# Designing a minibinder against a PepSY domain-containing protein from a Prevotella species

This site poses a mixed chemical problem. The target offers an exposed strand whose backbone can pair with a strand from the binder, but the side chains along it alternate between greasy, aromatic and charged. A binder has to keep the strand pairing, cover the tyrosines and isoleucines, and answer the acidic residues without leaving charges unpaired.

All structures and outcomes here are computed, not measured; the binding effects are plausible, but they remain predictions.

Target sequence: MVIEMNTEYDKSEIIGYREDCSYHHSPYTYSYEYNTEGYLIKSWATFYGNMRVGKMIEYDANGFKIKETDFDAPYKFSVTDLVNKMQKDYHIDLMDKQNVFSINRFDHKDLRTAYYEVIVYGNSCAQKIFYYLDGTTGELLFKTSRNFGDEGMKGQEFPFDEYLRKKEGK

Starting 83-residue minibinder: MRPMSEEFRRIIEAVLSIPEFRDFGSPFAEQIQVGPTRTADVFRERRTTPGGTVQSFMASVDEDGEERTITVWRWVEPADDDD

Computed backbone of the complex, before any changes:
């Protein structure tokens, strides 16, 4: 099927289109970029808005894959494993968006550390609980909390820096 | 070839048809009608790039437990040629 993009304006001005699809009951967002003719050139997914997951696929004009980027590759402990562990060990349902302030993961090549950062709400809307889990094994590396005031965490040590300081200082 | 869905295409066509898309004015937020029962929150803004000025026009539709955000990029003329 060929879709013609019928615009009332000069089509030569258009660079491209992006579609971001999400569902109220899911923390996943599915993103698609299209060329000016309305054909898909890139697709990817995120978990809680910022954490890229799965494969980003890029396509040529004929619809053939020309590149794949596997965002899961550094993390043998999968997002599914993370969801299961947080529910089993800490009774936190990461699929319920009301529980979660943010979730990210990082491949810190200088520290040779891949890890997840899970931030959930504590006993109040101001309290945040931070879980750092190893990206390969899922082992809990560090758990701490912070209270966010009007200026967030201003004047407070970032939780991952606290972890590194305590790990090094012992 | 992998075409966009018919639903997304219809939403794009509605967005491209509004006067605010054709206007190169200041960034703003507005709610617009994009179908018989569908409204969108709309933003637009400009970015200067080495290739010229690019407008980002974003519309968000939230309906039936589904949220969809559309972004359209296009080249625009400089806001002021007279200087």
């Amino acid at each position: 099927m060929v879709i013609e993009m019928n615009t009332e304006y000069d089509k030569s001005e258009i660079i491209g289109y992006r579609e971001d699809c999400s569902y109220h009951h899911s923390p996943y967002t599915y993103s698609y970029e299209y060329n000016t003719e309305g054909y898909l050139i890139k697709s990817w997914a995120t978990f809680y808005g910022n954490m890229r997951v799965g494969k980003m696929i890029e396509y040529d004009a004929n619809g053939f894959k020309i590149k794949e980027t596997d965002f899961d590759a550094p993390y043998k402990f999968s997002v599914t494993d993370l969801v299961n562990k947080m529910q089993k060990d800490y009774h936190i349902d990461l699929m319920d968006k009301q529980n979660v302030f943010s979730i990210n993961r990082f491949d810190h090549k200088d520290l040779r550390t891949a890890y997840y950062e899970v931030i959930v709400y504590g006993n109040s809307c101001a309290q945040k609980i931070f879980y750092y889990l190893d990206g390969t094994t899922g082992e809990l590396l560090f758990k701490t909390s912070r209270n966010f005031g009007d200026e967030g965490m201003k004047g407070q040590e970032f939780p991952f820096d606290e972890y590194l300081r305590k790990k090094e200082g012992k | 070839m992998r075409p966009m869905s018919e639903e997304f295409r219809r939403i794009i066509e509605a967005v491209l048809s509004i006067p605010e898309f054709r206007d190169f004015g200041s960034p703003f937020a507005e709610q617009i009608q994009v179908g018989p029962t569908r409204t969108a929150d709309v933003f637009r803004e400009r970015r200067t790039t080495p290739g010229g000025t690019v407008q980002s026009f974003m519309a968000s539709v939230d309906e039936d437990g589904e949220e969809r955000t559309i972004t359209v990029w296009r080249w625009v003329e400089p806001a002021d040629d007279d200087d």

In the starting model, binder strand 4 (residues 66 to 76) pairs with target residues 13 to 22. The binder's N-terminal loop lies along target residues 34 to 40, and its first helix faces target Tyr17. This design is the first reference. Each variant is compared with the current reference, and its mutations are carried forward only if it replaces that reference.

## 1. p.Met4Ile + p.Thr69Ile

This variant changes the N-terminal loop and the middle of strand 4. It comes out behind in the prediction, and the reference stays. Met4 lies against target Tyr17, Tyr34 and Gly38; Ile4 keeps the last two but loses Tyr17. Residue 69 keeps its backbone hydrogen bond with target Asp20. The shorter, branched side chain at position 4 may cover the tyrosines less well, though the two mutations are not separated.

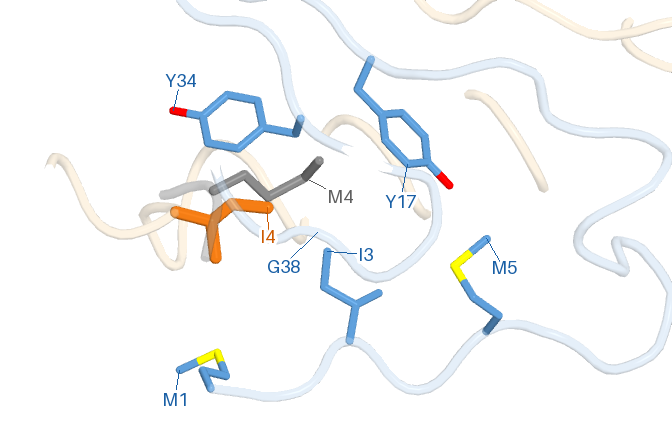
Close-up of p.Met4Ile, with target Met1, Ile3, Met5, Tyr17, Tyr34 and Gly38 drawn. Each close-up shows one of several predicted models, with close polar atoms joined by dashes; the discussion ignores those that don't recur across predictions.

## 2. p.Met4Val + p.Arg9Tyr

Here the loop residue changes again, together with a helix 1 residue that has no lasting target contact. Predicted affinity falls, so the reference stands. Val4 keeps its backbone hydrogen bond with target Gly38 but touches only Tyr34, losing Tyr17. Tyr9 makes just fleeting contact with target Glu37 and Gly38. Valine is smaller than methionine, which probably leaves the aromatic surface less covered.

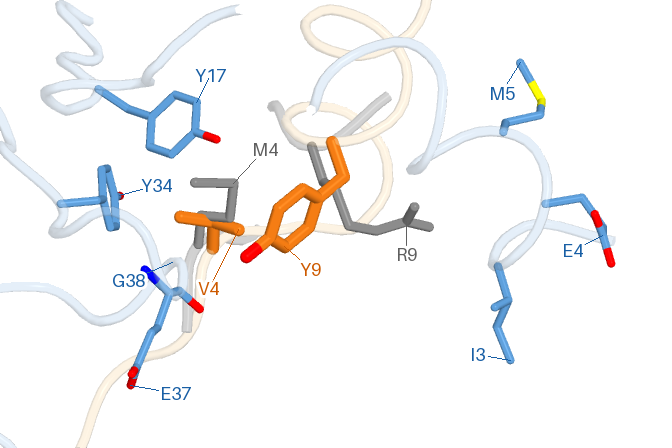
Close-up of p.Met4Val and p.Arg9Tyr, with target Ile3, Glu4, Met5, Tyr17, Tyr34, Glu37 and Gly38 drawn.

## 3. p.Glu66Leu + p.Thr69Ile

Both mutations sit on strand 4. The variant is predicted to improve binding and becomes the new reference. Glu66 rests against target Tyr23 alone, whereas Leu66 covers Cys21, Ser22 and Tyr23. Ile69 again keeps the backbone bond with target Asp20. Swapping a charge for a greasy side chain likely suits this patch, but Ile69 may also contribute.

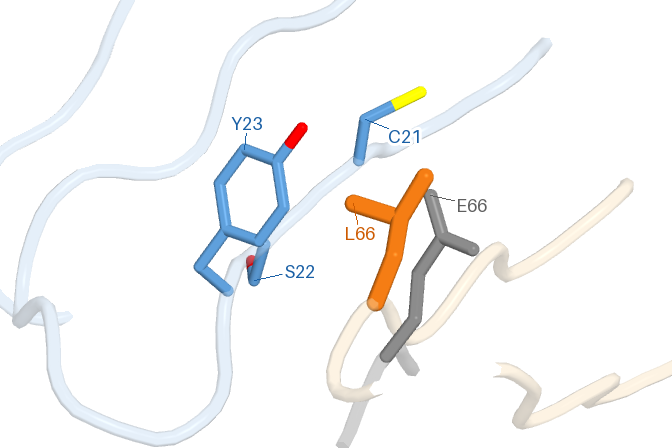
Close-up of p.Glu66Leu, with target Cys21, Ser22 and Tyr23 drawn.

## 4. p.Arg22Lys + p.Ile69Glu + p.Val72Gln + p.Asp80Met

These mutations span a loop, two strand 4 positions and the C-terminal tail. Predicted affinity is essentially unchanged, and the reference is kept. Lys22 trades target Tyr9 for Thr7. Gln72 still lies on target Tyr17 and adds a hydrogen bond to it. Glu69 keeps its backbone bond but brings a negative charge close to target Asp20, a probable cost that the other changes may offset. Residue 80 touches nothing before or after.

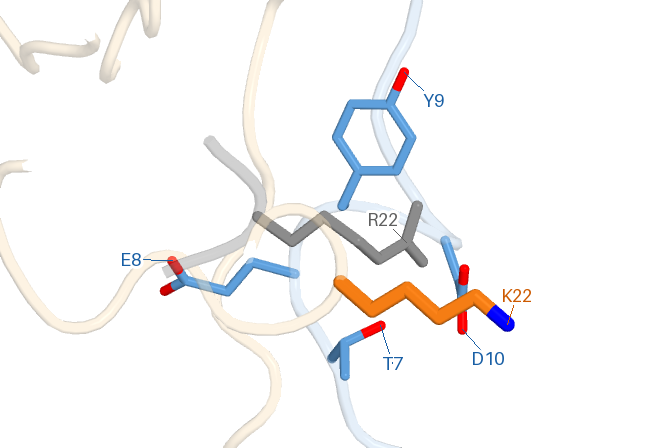
Close-up of p.Arg22Lys, with target Thr7, Glu8, Tyr9 and Asp10 drawn.

## 5. p.Phe8Asn + p.Phe21Tyr + p.Asp62Ser + p.Ile69Pro

This set touches helix 1, a loop, strand 3 and strand 4. It is computed to be strongly unfavorable, and the reference stays. In the reference, Phe8 covers target Tyr17, Glu19 and Tyr34, Asp62 hydrogen-bonds to His24, and Ile69 pairs through its backbone with Asp20. The variant's bound structure is too uncertain to read new contacts. Proline, which fits poorly within a strand, is a natural suspect at 69, but no single mutation can be blamed.

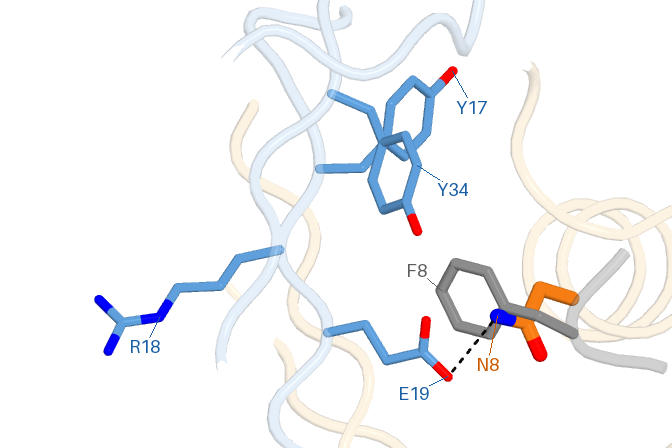
Close-up of p.Phe8Asn, with target Tyr17, Arg18, Glu19 and Tyr34 drawn.

## 6. p.Pro3Arg + p.Met4Phe

Two neighbors in the N-terminal loop change. The prediction shows no real shift, so neither mutation is carried forward. Arg3 adds a side-chain hydrogen bond to the backbone of target Glu37 and lies along Gly38 and Tyr39. Phe4 holds every contact of Met4. Against this, Met1 loses its backbone bond with target Asn62, and Arg2 loses its contacts with Gly63. Gains and losses may simply balance.

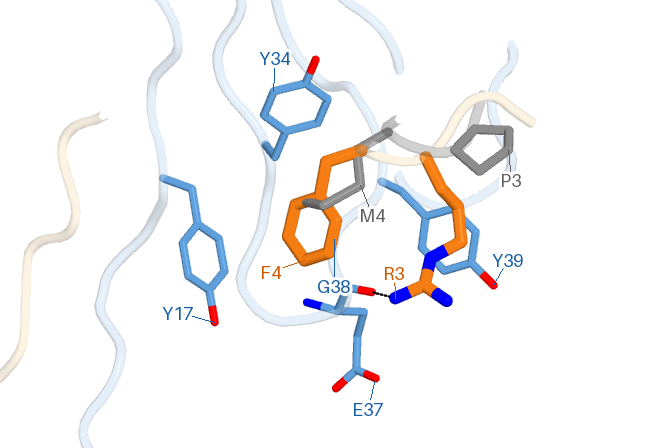
Close-up of p.Met4Phe and p.Pro3Arg, with target Tyr17, Tyr34, Glu37, Gly38 and Tyr39 drawn.

## 7. p.Phe8Gln + p.Arg74Lys

One mutation is on helix 1, the other on strand 4. The variant is predicted to bind about as well as the reference, which remains. Gln8 gives up contact with target Tyr17 but hydrogen-bonds to Glu19 and Tyr34. Lys74 preserves the salt bridge with target Glu13, though contact with Tyr9 goes. Keeping the positive charge at 74 plausibly limits the damage.

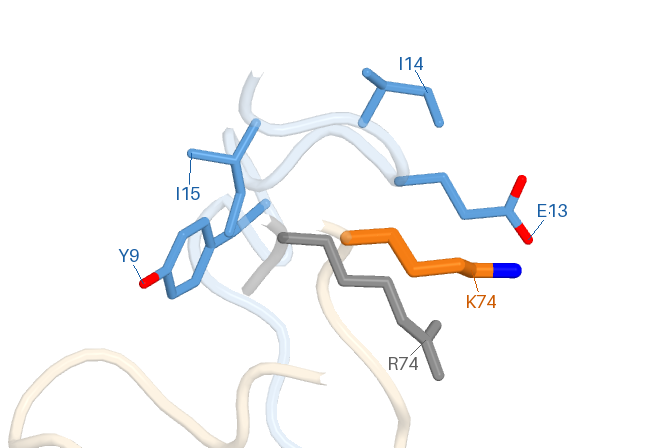
Close-up of p.Arg74Lys, with target Tyr9, Glu13, Ile14 and Ile15 drawn.

## 8. p.Pro3Arg + p.Phe8Met + p.Trp73Tyr + p.Trp75Phe

This variant alters the loop, the helix and two strand 4 aromatics. It comes out ahead in the prediction, and all four mutations enter the new reference. Arg3 hydrogen-bonds to target Tyr39. Met8 keeps Glu19 and Tyr34 but leaves Tyr17. Tyr73 retains its predecessor's contacts with target Ile15, Gly16, Tyr17 and Arg18, as Phe75 does with Glu13 and Ile15. Nearby, Glu77 gains a backbone bond with target Lys11. Smaller aromatics may fit the strand well, but the gain belongs to the set.

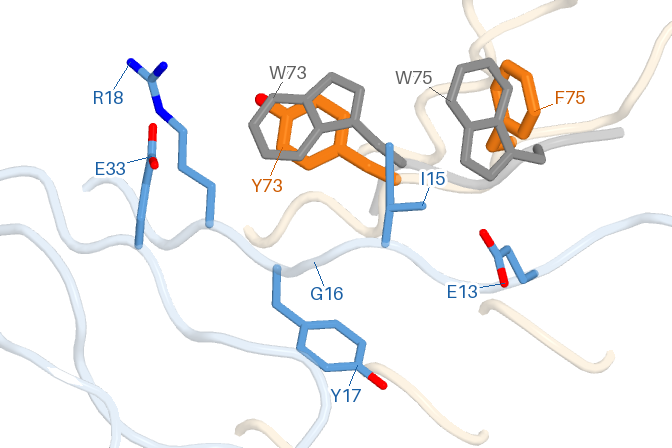
Close-up of p.Trp73Tyr and p.Trp75Phe, with target Glu13, Ile15, Gly16, Tyr17, Arg18 and Glu33 drawn.

## 9. p.Met4Gly + p.Leu66Ala + p.Glu67Pro + p.Glu77Ser

The loop, the start of strand 4 and the segment after it all change. There is a large predicted loss, and the reference holds. Met4 and Leu66 supply greasy contact in the reference, while residues 67 and 77 bond through their backbones to target Ser22 and Lys11. No reliable bound structure emerges to show what replaces them. Cutting two greasy side chains to almost nothing probably hurts, as may proline in the strand; their shares are unknown.

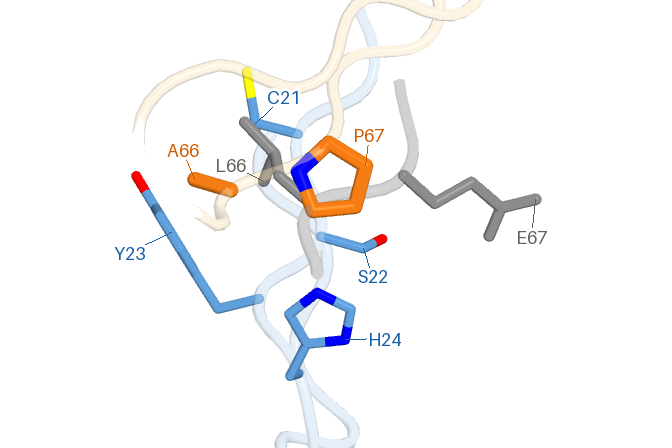
Close-up of p.Glu67Pro and p.Leu66Ala, with target Cys21, Ser22, Tyr23 and His24 drawn.

## 10. p.Met4Leu + p.Met58Lys + p.Ser60Phe + p.Arg74Phe

Two of these positions, 58 and 60 on strand 3, do not touch the target. The variant is predicted to impair binding, leaving the reference in place. Leu4 keeps all of Met4's contacts. Phe74 stays on target Ile14 but loses Ser12. Removing a positive charge near acidic Glu13 is a likely drawback, though not an isolated one.

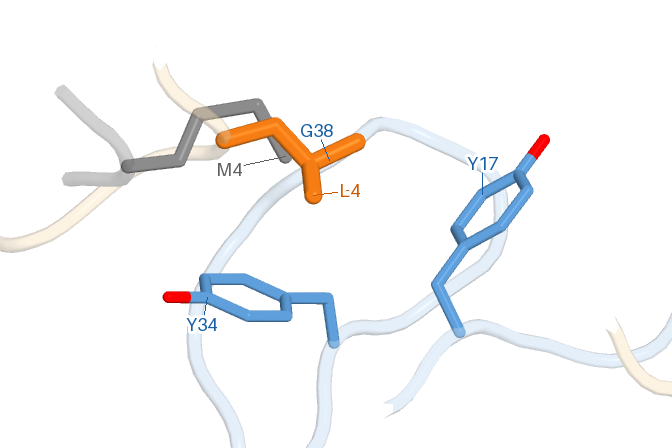
Close-up of p.Met4Leu, with target Tyr17, Tyr34 and Gly38 drawn.

## 11. p.Met1Leu + p.Arg2Gln + p.Ile12Phe + p.Glu77Arg

These mutations cover the N-terminus, helix 1 and the loop after strand 4. Predicted affinity drops, and the reference is retained. Yet the contacts hardly move: Leu1 even adds target Gly63, Gln2 stays with Leu40, Phe12 with Tyr17, and Arg77 with Lys11. Arg77 does put a positive charge beside that lysine, which may count against it; the contacts alone do not explain the result.

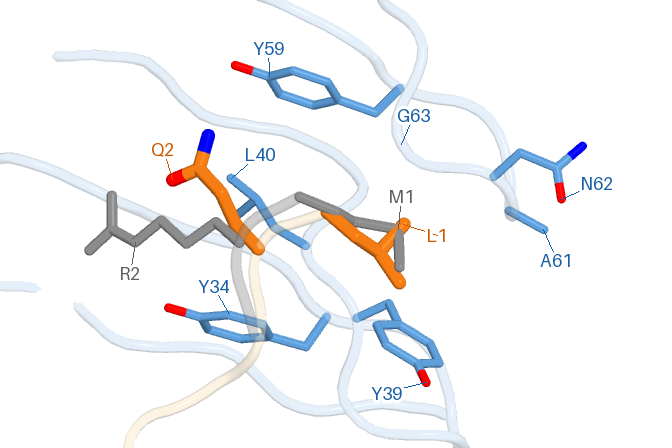
Close-up of p.Arg2Gln and p.Met1Leu, with target Tyr34, Tyr39, Leu40, Tyr59, Ala61, Asn62 and Gly63 drawn.

## 12. p.Leu16Arg + p.Arg74Phe

Helix 1 gains a charge while strand 4 loses one. The pair is computed to be unfavorable, and the reference stays. Both new side chains still rest on target Ile14, but Phe74 again gives up Ser12. Arg3 gains a hydrogen bond to the backbone of target Glu37, evidently without rescuing the variant. A charged residue 16 against greasy Ile14 is a plausible mismatch.

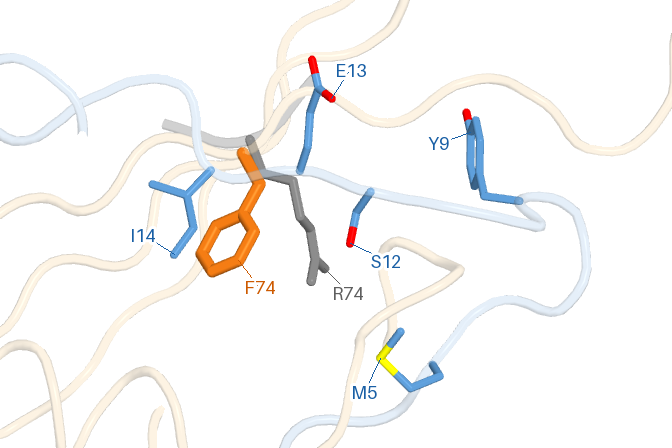
Close-up of p.Arg74Phe, with target Met5, Tyr9, Ser12, Glu13 and Ile14 drawn.

## 13. p.Glu20Asp + p.Phe21Ser + p.Arg68His + p.Val72Leu

Two loop positions and two strand 4 positions change. Binding is predicted to be far weaker, so the reference remains. Arg68 forms a salt bridge with target Glu19; His68 offers a hydrogen bond and touches Cys21. Leu72 loses target Ile14, and Tyr73 loses Gly16 and Arg18. Losing a dependable positive charge opposite Glu19 probably matters, but the effect is shared among four mutations.

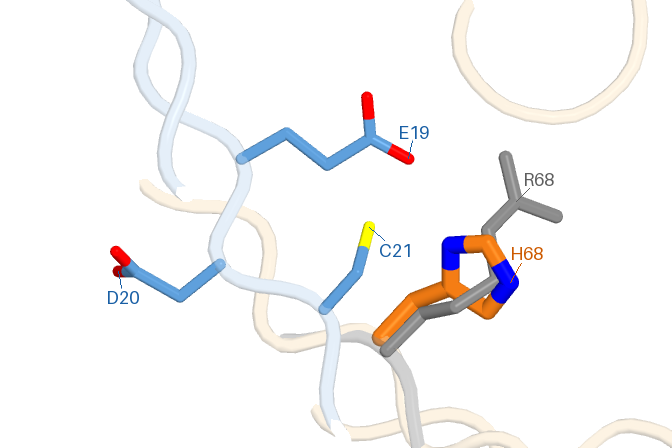
Close-up of p.Arg68His, with target Glu19, Asp20 and Cys21 drawn.

## 14. p.Asp62Ser + p.Glu67Ala + p.Ile70Leu + p.Phe75Trp

One mutation is on strand 3 and three are on strand 4. The prediction puts this variant far behind the reference, which stands. Ser62 loses both the hydrogen bond and the packing that Asp62 has with target His24. Ala67, Leu70 and Trp75 keep their predecessors' contacts. The loss of acidic Asp62 beside the histidine is the clearest candidate cause, though not a proven one.

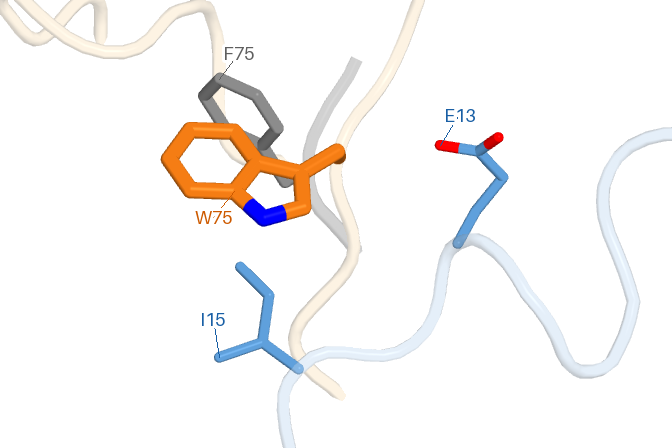
Close-up of p.Phe75Trp, with target Glu13 and Ile15 drawn.

## 15. p.Val61Leu + p.Glu63Val + p.Tyr73Trp + p.Val76Ile

Positions 61 and 63 on strand 3 make no steady target contact; 73 and 76 are on strand 4. The outcome is a predicted loss, and the reference is unchanged. Trp73 holds every contact of Tyr73, but Val72 leaves target Ile14, Arg74 leaves Ser12, and the backbone bond between Glu77 and Lys11 disappears. The bulkier tryptophan might disturb its neighbors, although the other mutations could too.

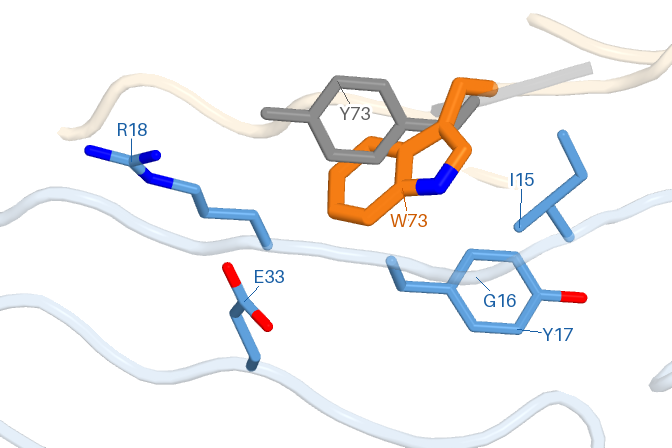
Close-up of p.Tyr73Trp, with target Ile15, Gly16, Tyr17, Arg18 and Glu33 drawn.

## 16. p.Gln55Lys + p.Leu66Phe + p.Arg68Lys + p.Phe75Thr

Residue 55 is off the interface, while the other three lie on strand 4. The variant is predicted to bind less well, and the reference is kept. Phe66 still covers target Cys21, Ser22 and Tyr23, and Lys68 keeps the salt bridge with Glu19. Thr75 retains the backbone bond with target Glu13 but no longer covers Ile15. Replacing an aromatic with a small polar side chain there likely costs greasy contact.

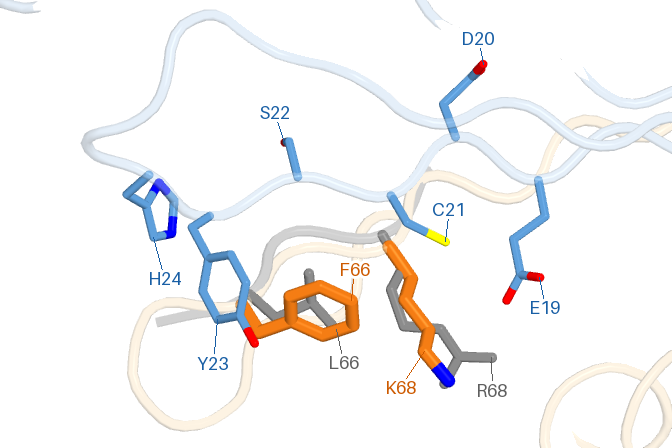
Close-up of p.Leu66Phe and p.Arg68Lys, with target Glu19, Asp20, Cys21, Ser22, Tyr23 and His24 drawn.

## 17. p.Met4Phe + p.Arg22His + p.Glu77Pro + p.Asp83Gln

These mutations fall in loops and at the C-terminus. Together they are computed to be favorable, and the variant becomes the reference. Phe4 preserves contact with target Tyr17, Tyr34 and Gly38. His22 settles against target Tyr9, which Arg22 does not touch in the previous reference. Pro77 keeps its contact with Lys11 but loses the backbone bond, and residue 83 remains free. Aromatic side chains at 4 and 22 suit nearby tyrosines, a likely but unisolated contribution.

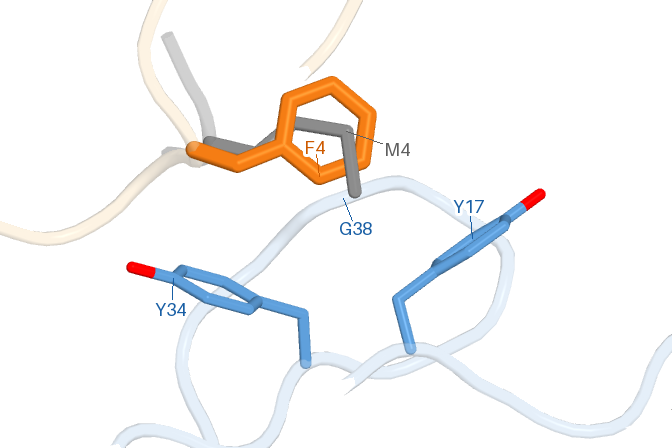
Close-up of p.Met4Phe, with target Tyr17, Tyr34 and Gly38 drawn.

## The final design

This last reference is the best design overall, and its predicted advantage over the starting design is large.

Final minibinder: MRRFSEEMRRIIEAVLSIPEFHDFGSPFAEQIQVGPTRTADVFRERRTTPGGTVQSFMASVDEDGLERIITVYRFVPPADDDQ

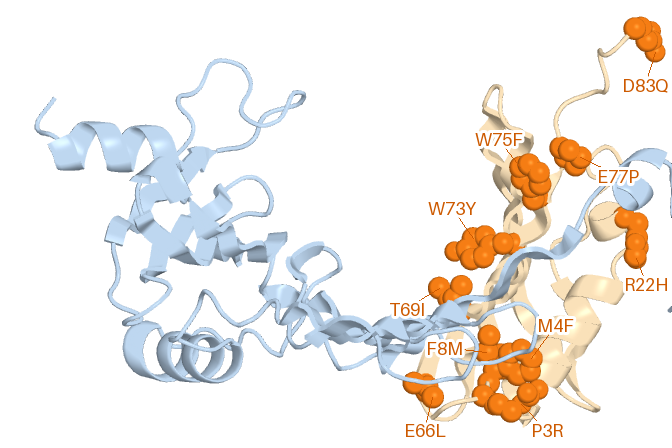
The whole final complex, with the target pale blue, the binder pale orange, and side chains that differ from the start shown as orange spheres.

## What this target wants from a binder

The predictions favor a binder whose strand 4 pairs with target residues 13 to 22. Positions 67, 69, 71, 73 and 75 carry that backbone pairing. Proline at 67 or 69 appears only in variants with large predicted losses, so it is best avoided there; proline at 77, beyond the strand, is tolerated in the final design.

Side chains along the strand have distinct jobs. Position 66 favors a mid-sized greasy residue: leucine appears in a gain, while alanine and phenylalanine appear in losses. Tyrosine at 73 and phenylalanine at 75 are the favored aromatics, though tryptophan makes the same direct contacts. Position 68 favors arginine facing Glu19. Position 74 favors a positive charge: lysine is neutral in its one test, and phenylalanine falls behind twice.

Beyond the strand, position 4 needs a long or aromatic greasy side chain over Tyr17 and Tyr34. Phenylalanine is neutral once and part of a gain once, whereas isoleucine, valine, leucine and glycine all sit in losing variants. Position 8 accepts methionine or glutamine. Asp62 should stay opposite His24, since both variants with serine there fall far behind. Arg3 and His22 look useful at the edges.

Most of these variants combine several mutations, so these preferences are leads to test one at a time, not settled rules.